The starting design was an 81-residue minibinder that rested its β-sheet and its second helix against the target, a DUF3293 domain-containing protein from Granulosicoccus antarcticus. Every structure and effect described here was predicted, and none rests on a binding measurement.

Target sequence: MSLEGVYRGARYCVEGDEPFVMRVGQFSDALQRVYQSHRCQSAAFLTAANPGGVKISDTDNLQAEAKLQRDITSMRYTAFPGIGLDGDEKSDWPGERSLLVLGIVYQEAIRIGTSFDQLAIIWCDKDAVPQLLMLNTDTDLPNTNNEAVM

Starting binder sequence: MRYLSEGAAFEDVVEFFESSENAIAAVTDDFLVGLVEDEDGTYYVKEIDKDGEGEVIELDADEASLWSFSIASFIAEEERR

Predicted structure:
């Protein structure tokens, strides 16, 4: 299974008082309720763990996660804690700590994921259907999927 | 707040967080990130490495809740290893 296929099949778990699971391409009624209660129309599921898809030391992951959380705090975004898990429930892969960041702008979500060398992020537009965005390499070629086509 | 100040030594900060009931920290050999509530009820995050480099961030209650969850999750993950 390709790396993109693994990410597309993963479980994007949001924690908190009313926890829920997001899946790529599936409408999330729970996310839509979060949009309503927080008066926002977008979200991104972001991680700083294992940059480049390469497992790193506990110290480096802790530092990277602390930096992501510091960045989100300084930008004044509301966020929920989360964890990305393998789509196969039999998998014992420990997952990647993540944040569901509410109300973030599309380009800012990409910039943050890129700044932590992430291979992909999960982007949620106003339709509350999570999308897998594979992040480009260092080549600055905008691949603009114009969401305003609708 | 001496342990929140610039110039605090890593080992002293670790000892503070390990001895304080108003604090929680994730600690490795080389790095600490911790959340503490001071006597006035104000929340702070402290980050520090072995060279004494780090950050101090004042938080509101919602920010502190997120940080507390994240730090607790790191601690729990270490215990599972």
């Amino acid at each position: 299974m390709s790396l993109e296929g693994v990410y597309r099949g993963a479980r994007y778990c949001v924690e908190g008082d009313e926890p829920f699971v997001m899946r790529v391409g599936q409408f999330s009624d729970a996310l839509q309720r979060v949009y309503q209660s927080h008066r926002c129309q977008s979200a991104a599921f972001l991680t700083a763990a294992n940059p480049g898809g390469v497992k790193i030391s506990d110290t480096d992951n802790l530092q990277a996660e602390a930096k992501l959380q510091r960045d989100i705090t300084s930008m004044r975004y509301t966020a929920f804690p989360g964890i990305g898990l393998d789509g196969d429930e039999k998998s014992d892969w420990p997952g990647e700590r993540s944040l569901l960041v509410l109300g973030i702008v599309y380009q800012e979500a990409i910039r943050i994921g890129t700044s932590f060398d992430q291979l992909a992020i999960i982007w949620c537009d106003k339709d509350a259907v999570p999308q897998l965005l594979m992040l480009n390499t260092d080549t600055d070629l905008p691949n603009t999927n114009n969401e305003a086509v609708m | 707040m001496r342990y929140l100040s610039e110039g605090a030594a890593f080992e002293d900060v670790v000892e503070f967080f390990e001895s304080s009931e108003n604090a929680i920290a994730a600690v490795t050999d080389d790095f600490l990130v911790g959340l503490v509530e001071d006597e006035d009820g104000t929340y702070y995050v402290k980050e520090i490495d072995k060279d004494g480099e780090g950050e101090v961030i004042e938080l509101d209650a919602d920010e502190a809740s997120l940080w507390s969850f994240s730090i607790a999750s790191f601690i729990a993950e270490e215990e599972r290893r």

The binder's sheet lay along a target helix. Binder residues Ala26, Phe31 and Val33 gathered around the target's Leu62, while binder residues Glu47, Glu55 and Ile57 met the target's Arg70. From the binder's second helix, Leu66 reached the target strand at Ala79 and Phe80, Trp67 lay against the target's Gln69 and Arg70, and Phe74 touched the target's Leu62, Glu65 and Arg97. This design was the first lead, and each mutant was made from the current lead and compared with it.

The first mutation, isoleucine 24 to valine in the binder's first strand, left predicted affinity about the same. Neither side chain made a lasting contact with the target, so removing a methyl group probably mattered little. A hydrogen bond appeared elsewhere, between binder Ser73 and target Arg97, without evident benefit. The starting design remained the lead.

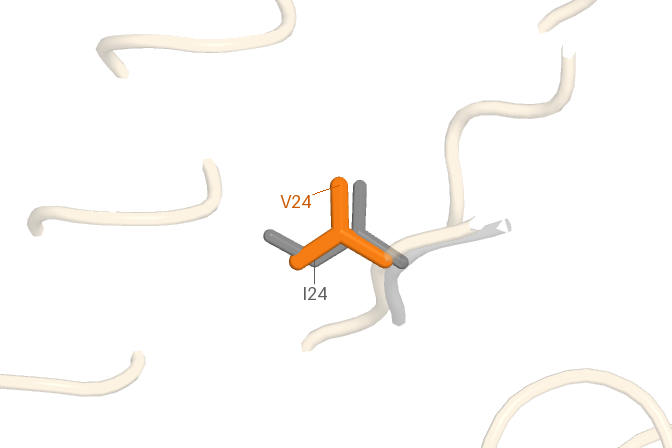
Isoleucine 24 to valine, with the old side chain in gray and the new one in orange; target residues, blue in the close-ups, are too distant to be drawn here. Here and below, any dashes link polar atoms that lie close in one sampled model; the text goes by what most predictions agree on, which may be fewer bonds.

Changing phenylalanine 31 to histidine, in the second strand, gave weaker predicted binding. Histidine still lay against the target's Leu62 and Gln63 and even added a hydrogen bond to Gln63. Elsewhere, binder Glu55 traded its packing against target Arg70 for a salt bridge, and binder Glu47 and Glu77 lost packing contacts. A smaller, more polar ring is probably a poorer cover for a leucine, and the mutation was dropped.

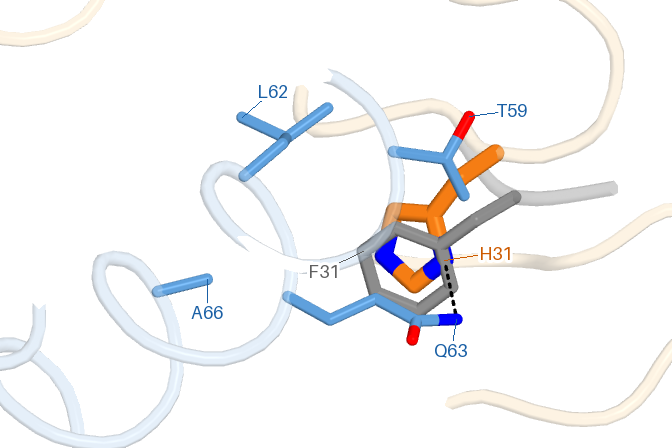
Phenylalanine 31 to histidine, with target Thr59, Leu62, Gln63 and Ala66.

With isoleucine 57 to leucine, in the fourth strand, predicted affinity was higher. Isoleucine had touched only the target's Arg70, whereas leucine reached Thr73 as well. The two side chains are isomers, but leucine branches one carbon farther from the backbone. That shape plausibly let it meet both the hydrocarbon stem of the arginine and the neighboring threonine. This mutant became the current lead.

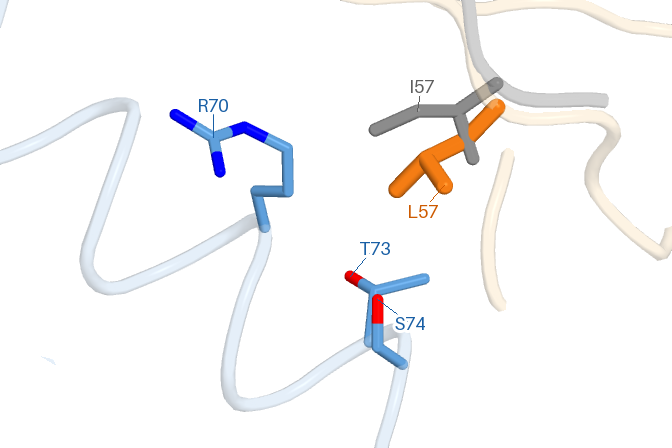
Isoleucine 57 to leucine, beside target Arg70, Thr73 and Ser74.

Phenylalanine 74 to leucine, in the second helix, was disfavored by the calculation. The ring had spanned the target's Leu62, Glu65 and Arg97, and leucine no longer reached Glu65. Binder Leu66 also slipped away from target Gln69 and Pro81, and binder Glu47 from target Arg70. The site seemed to need the breadth of the ring as well as its hydrophobicity, and Phe74 stayed.

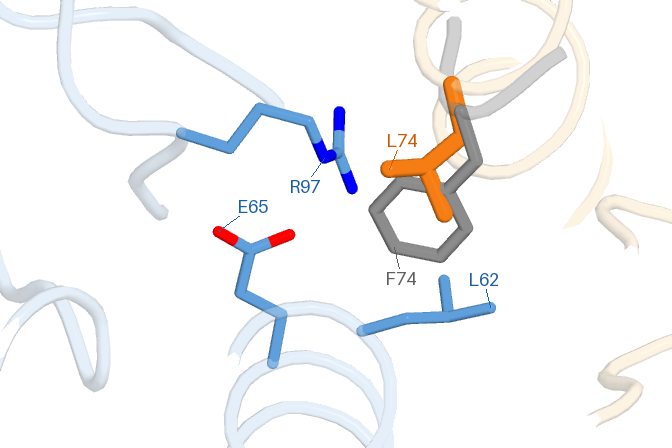
Phenylalanine 74 to leucine, among target Leu62, Glu65 and Arg97.

Mutating leucine 57 to tyrosine made predicted binding far weaker. Tyrosine kept the contact with target Arg70 but lost the one with Thr73, and the binder's Glu47 and Glu55 both stopped packing against that arginine. The bulky ring may have disturbed the whole cluster around it. The lead kept its leucine.

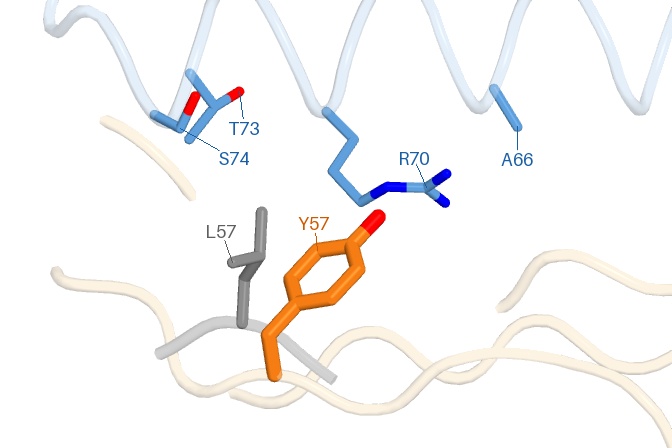
Leucine 57 to tyrosine, with target Ala66, Arg70, Thr73 and Ser74.

For glutamate 63 to leucine, in the binder's second helix, predicted affinity was lower. In the current lead, the glutamate lay against the target's Thr73 and Arg76 and formed a salt bridge with the latter. Leucine retained only Thr73, and several other contacts faded, including that of binder Leu57 with the same threonine. Losing the charge pair was the likeliest cost, and the glutamate was retained.

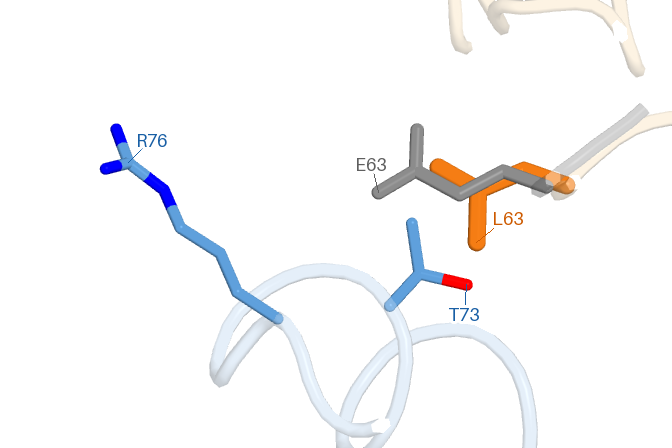
Glutamate 63 to leucine, next to target Thr73 and Arg76.

The calculation disfavored leucine 66 to phenylalanine, one turn along that helix. Leucine sat between the target's helix and strand, touching Gln69, Ala79, Phe80 and Pro81. Phenylalanine kept these and added target Leu99, but binder Glu47 lost its packing with target Arg70, and binder Phe74 with target Glu65. Fitting the larger ring may have shifted the rest of the interface, a reminder that extra local contact need not help the whole. The mutant was set aside.

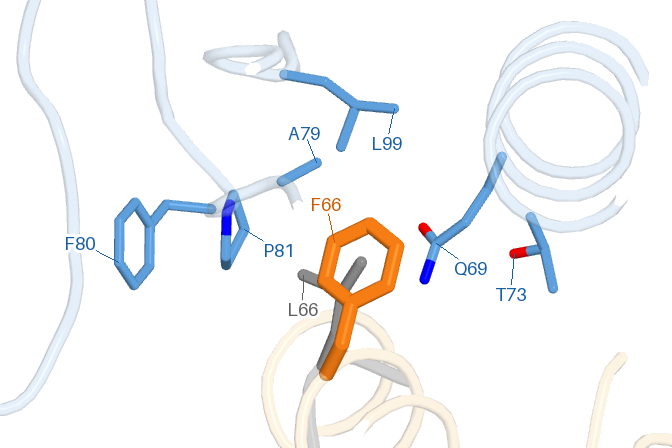
Leucine 66 to phenylalanine, with target Gln69, Thr73, Ala79, Phe80, Pro81 and Leu99.

At the same position, leucine 66 to serine also weakened predicted binding and was not kept. Serine formed hydrogen bonds to the target's Gln69 and to the backbone of its Ala79, but gave up the leucine's packing. Polar groups must shed water before bonding to each other, so these bonds probably repaid too little of the lost hydrophobic burial.

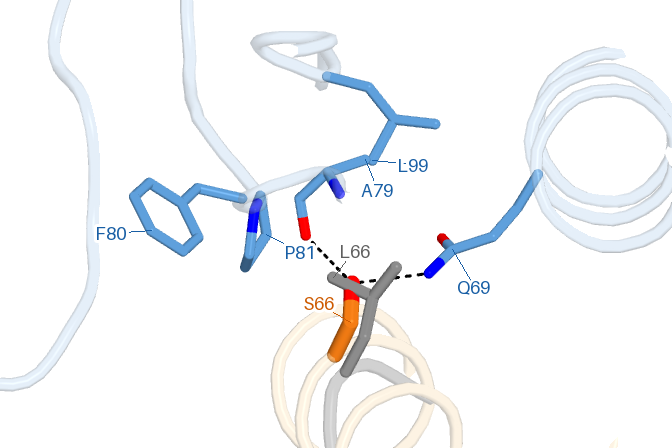
Leucine 66 to serine, with target Gln69, Ala79, Phe80, Pro81 and Leu99.

Aspartate 30 to asparagine, in a binder loop, made no appreciable difference to predicted affinity. The aspartate only grazed the target's Thr59 and Gln63, and the asparagine had no persistent partner. The charge at this edge position appeared unimportant, and the lead was unchanged.

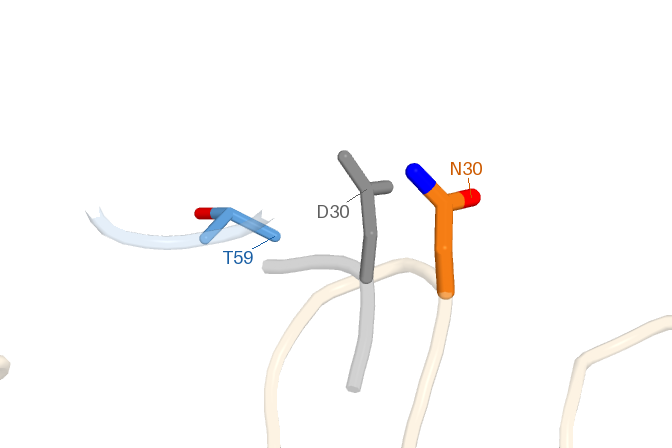
Aspartate 30 to asparagine, near target Thr59.

Predicted affinity was much lower for tryptophan 67 to phenylalanine, in the second helix. The indole had lain across the target's Ala66, Gln69 and Arg70 while hydrogen bonding to Thr73. Phenylalanine, which is smaller and has no side-chain donor, held on to Gln69 alone. Binder Phe31, Leu66 and Phe74 each lost some packing too, suggesting that the tryptophan helped seat its neighbors. It stayed in the lead.

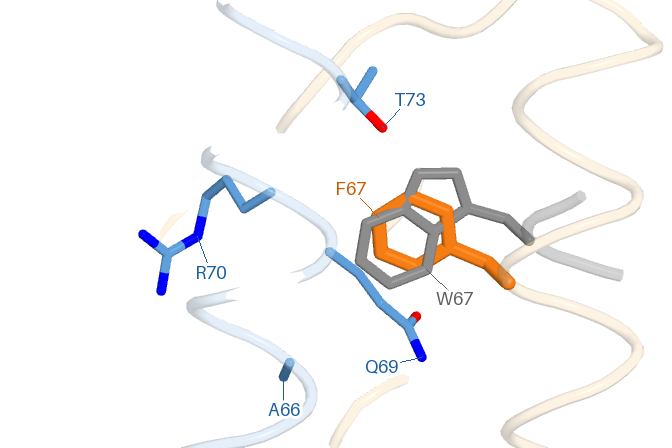
Tryptophan 67 to phenylalanine, against target Ala66, Gln69, Arg70 and Thr73.

Phenylalanine 31 to histidine was then tried again, now alongside binder Leu57, and predicted binding was far weaker. In this lead the phenylalanine touched target Ala66 as well as Leu62 and Gln63. Histidine lost Ala66 and this time made no hydrogen bond to Gln63, which may explain the larger penalty. Both backgrounds pointed to a preference for the nonpolar ring, which was kept.

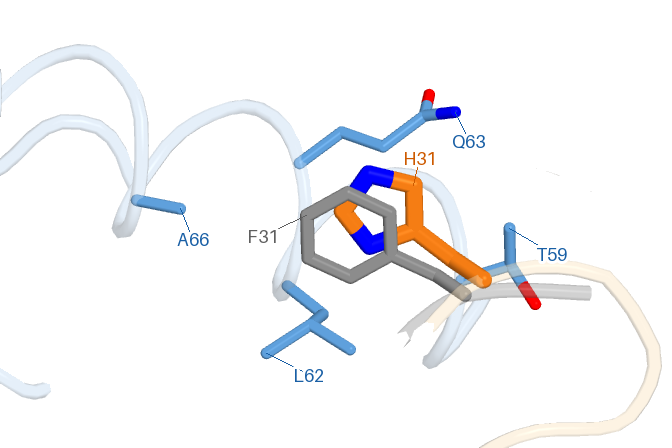
Phenylalanine 31 to histidine in the Leu57 binder, with target Thr59, Leu62, Gln63 and Ala66.

At the binder's C-terminus, arginine 81 to lysine was roughly neutral in the calculation. Either residue formed a salt bridge with target Asp58, so one positive side chain apparently served as well as the other. Binder Val33, Phe74 and Glu77 lost some packing at no clear cost, which cautions against reading much into any single distant contact. The mutation was not carried forward.

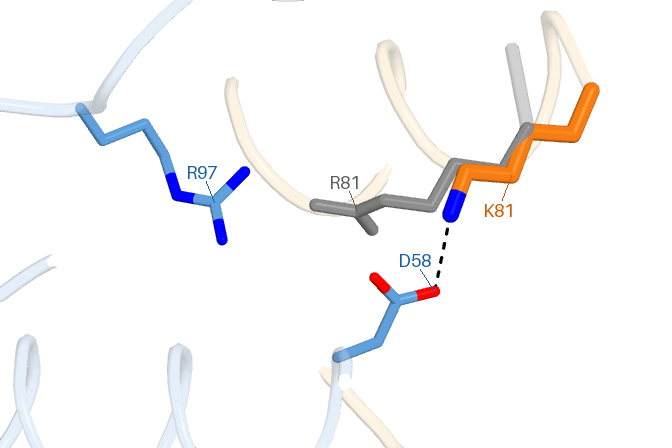
Arginine 81 to lysine, with target Asp58 and Arg97.

Threonine 28 to asparagine, in the first strand, likewise left predicted binding essentially unchanged. Asparagine reproduced both the packing and the hydrogen bond with target Thr59, as might be expected of another small polar side chain. The lead kept threonine.

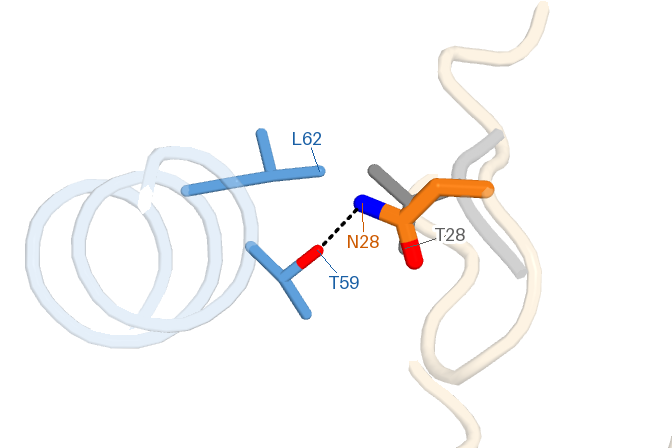
Threonine 28 to asparagine, near target Thr59 and Leu62.

Leucine 59 to methionine, in the loop after the binder's fourth strand, was strongly disfavored by the calculation and was discarded. Both residues merely brushed target Thr73. Binder Glu47 lost its packing with target Arg70, and binder Phe74 with target Glu65, but the contacts did not explain so large an effect. One possibility is that the leucine supported the binder's own fold.

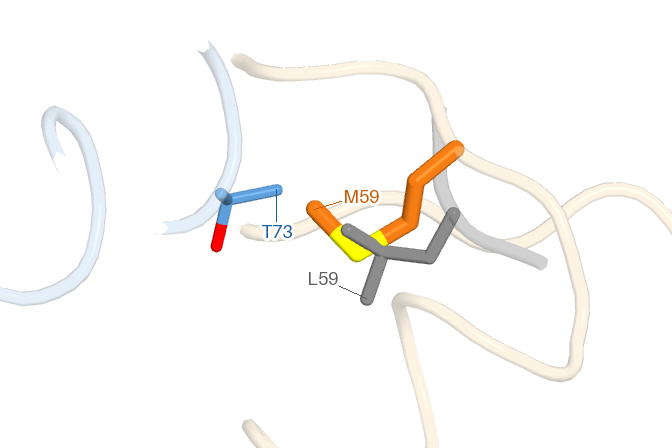
Leucine 59 to methionine, near target Thr73.

The next mutant, leucine 57 to arginine, had lower predicted affinity. Where leucine had fitted against the target's Arg70 and Thr73, arginine only skimmed Thr73. Binder Glu55 exchanged its packing with Arg70 for a salt bridge, and binder Phe31 and Val33 lost target Ala66. The loss of a snug nonpolar fit, perhaps compounded by a positive charge beside the target's arginine, was the probable cause. Leucine again remained.

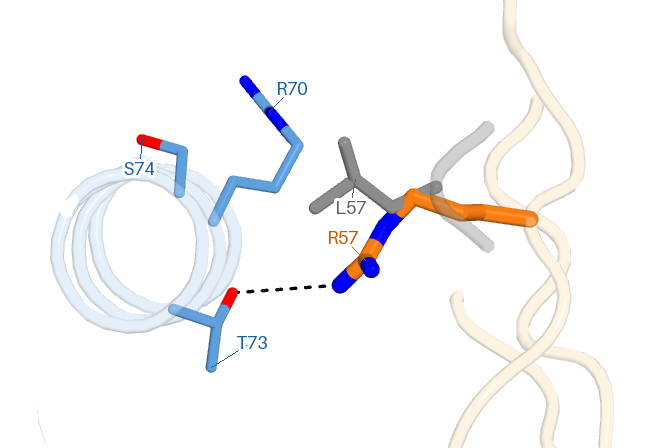
Leucine 57 to arginine, beside target Arg70, Thr73 and Ser74.

Changing tryptophan 67 to tyrosine gave much weaker predicted binding. Tyrosine touched target Gln69 and hydrogen bonded to the backbone of Arg70, but it lost the packing with Ala66 and Arg70 and the bond to Thr73. Taken with the phenylalanine mutant, this suggested that a single ring was insufficient even when it carried a donor. The indole's size and geometry both seemed to matter, and tryptophan was retained.

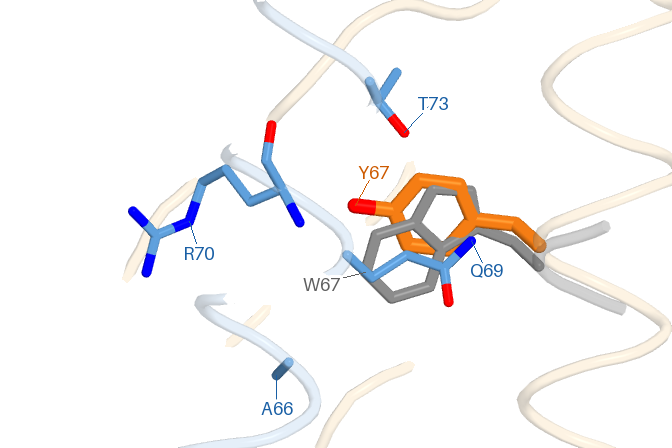
Tryptophan 67 to tyrosine, against target Ala66, Gln69, Arg70 and Thr73.

Glutamate 78 to leucine, near the end of the second helix, made predicted binding stronger. The glutamate had no stable contact with the target, whereas leucine settled against the target's Leu62. Elsewhere, a backbone hydrogen bond formed between binder Glu58 and target Arg76, while binder Thr28 lost its hydrogen bond to target Thr59 and binder Val33 left Leu62. The new hydrophobic contact probably helped outweigh those losses. This mutant, carrying both Leu57 and Leu78, became the current lead.

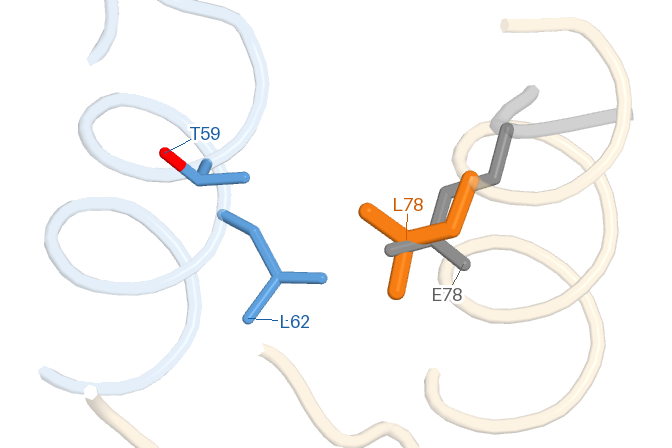
Glutamate 78 to leucine, with target Thr59 and Leu62.

On that background, leucine 66 to lysine gave far lower predicted affinity and was dropped. Lysine still lay along the target's Ala79, Phe80 and Pro81 but lost Gln69. Binder Glu63 also lost its packing with target Arg76, and the salt bridge from binder Glu77 to target Arg97 disappeared. Placing a charge in this largely nonpolar site was probably costly.

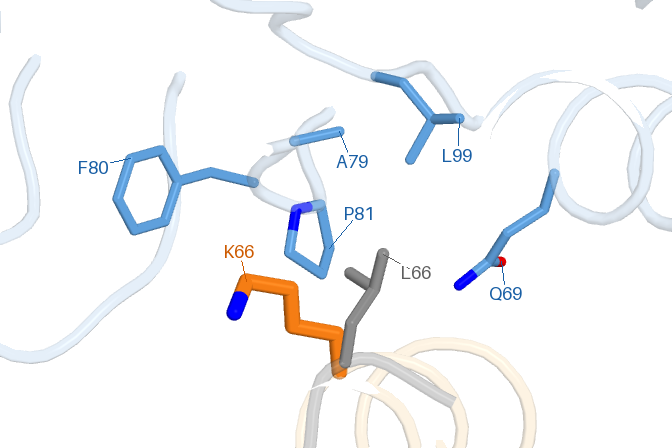
Leucine 66 to lysine, with target Gln69, Ala79, Phe80, Pro81 and Leu99.

With glutamate 47 to threonine, in the third strand, predicted affinity stayed about level. Glutamate had rested against the target's Ala66 and Arg70; threonine left Ala66 but kept Arg70 and hydrogen bonded to it. New salt bridges joined binder Asp49 to target Arg70 and binder Lys50 to target Asp60, while binder Thr28 and Val33 lost packing. Gains and losses apparently canceled, and the mutation was not adopted.

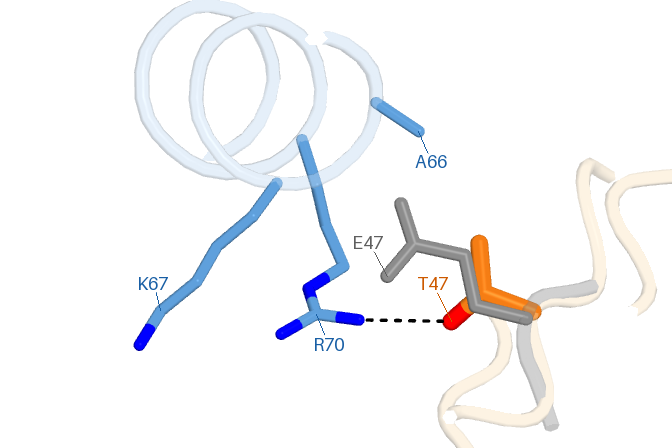
Glutamate 47 to threonine, with target Ala66, Lys67 and Arg70.

The best design overall therefore carried two mutations, isoleucine 57 to leucine and glutamate 78 to leucine. Its predicted binding was far stronger than that of the starting design, and its interface was modelled with confidence.

Final binder sequence: MRYLSEGAAFEDVVEFFESSENAIAAVTDDFLVGLVEDEDGTYYVKEIDKDGEGEVLELDADEASLWSFSIASFIAELERR

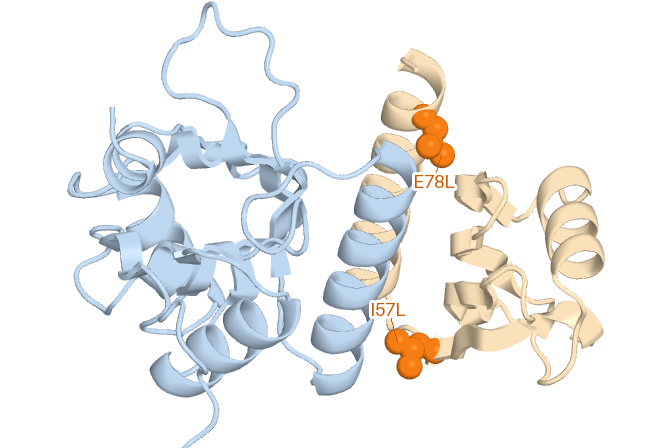
The final complex, with the target in pale blue, the binder in pale orange and the mutated side chains, Leu57 and Leu78, as orange spheres.

Against this target, the predictions favored closely fitted nonpolar side chains along the helix from Leu62 to Thr73 and on the adjoining strand. At the center they favored tryptophan at binder position 67, covering target Gln69 and Arg70 and hydrogen bonding to Thr73. Leucine was preferred at binder position 57, against target Arg70 and Thr73, and at binder position 66, against target Gln69 and Ala79 to Pro81. The target's Leu62 was best covered by the binder's Phe31, Phe74 and Leu78. At the rim, glutamate at binder position 63 suited target Arg76, while binder positions 24, 28, 30, 47 and 81 tolerated the substitutions tried.

The changes to avoid, by these predictions, were smaller or more polar replacements for the binder's aromatics at 31, 67 and 74, bulky rings or positive charges at 57 and 66, serine at 66, loss of the acid at 63, and methionine for the binder's Leu59. At the nonpolar positions, new hydrogen bonds did not make up for the loss of a well-fitted hydrophobic side chain.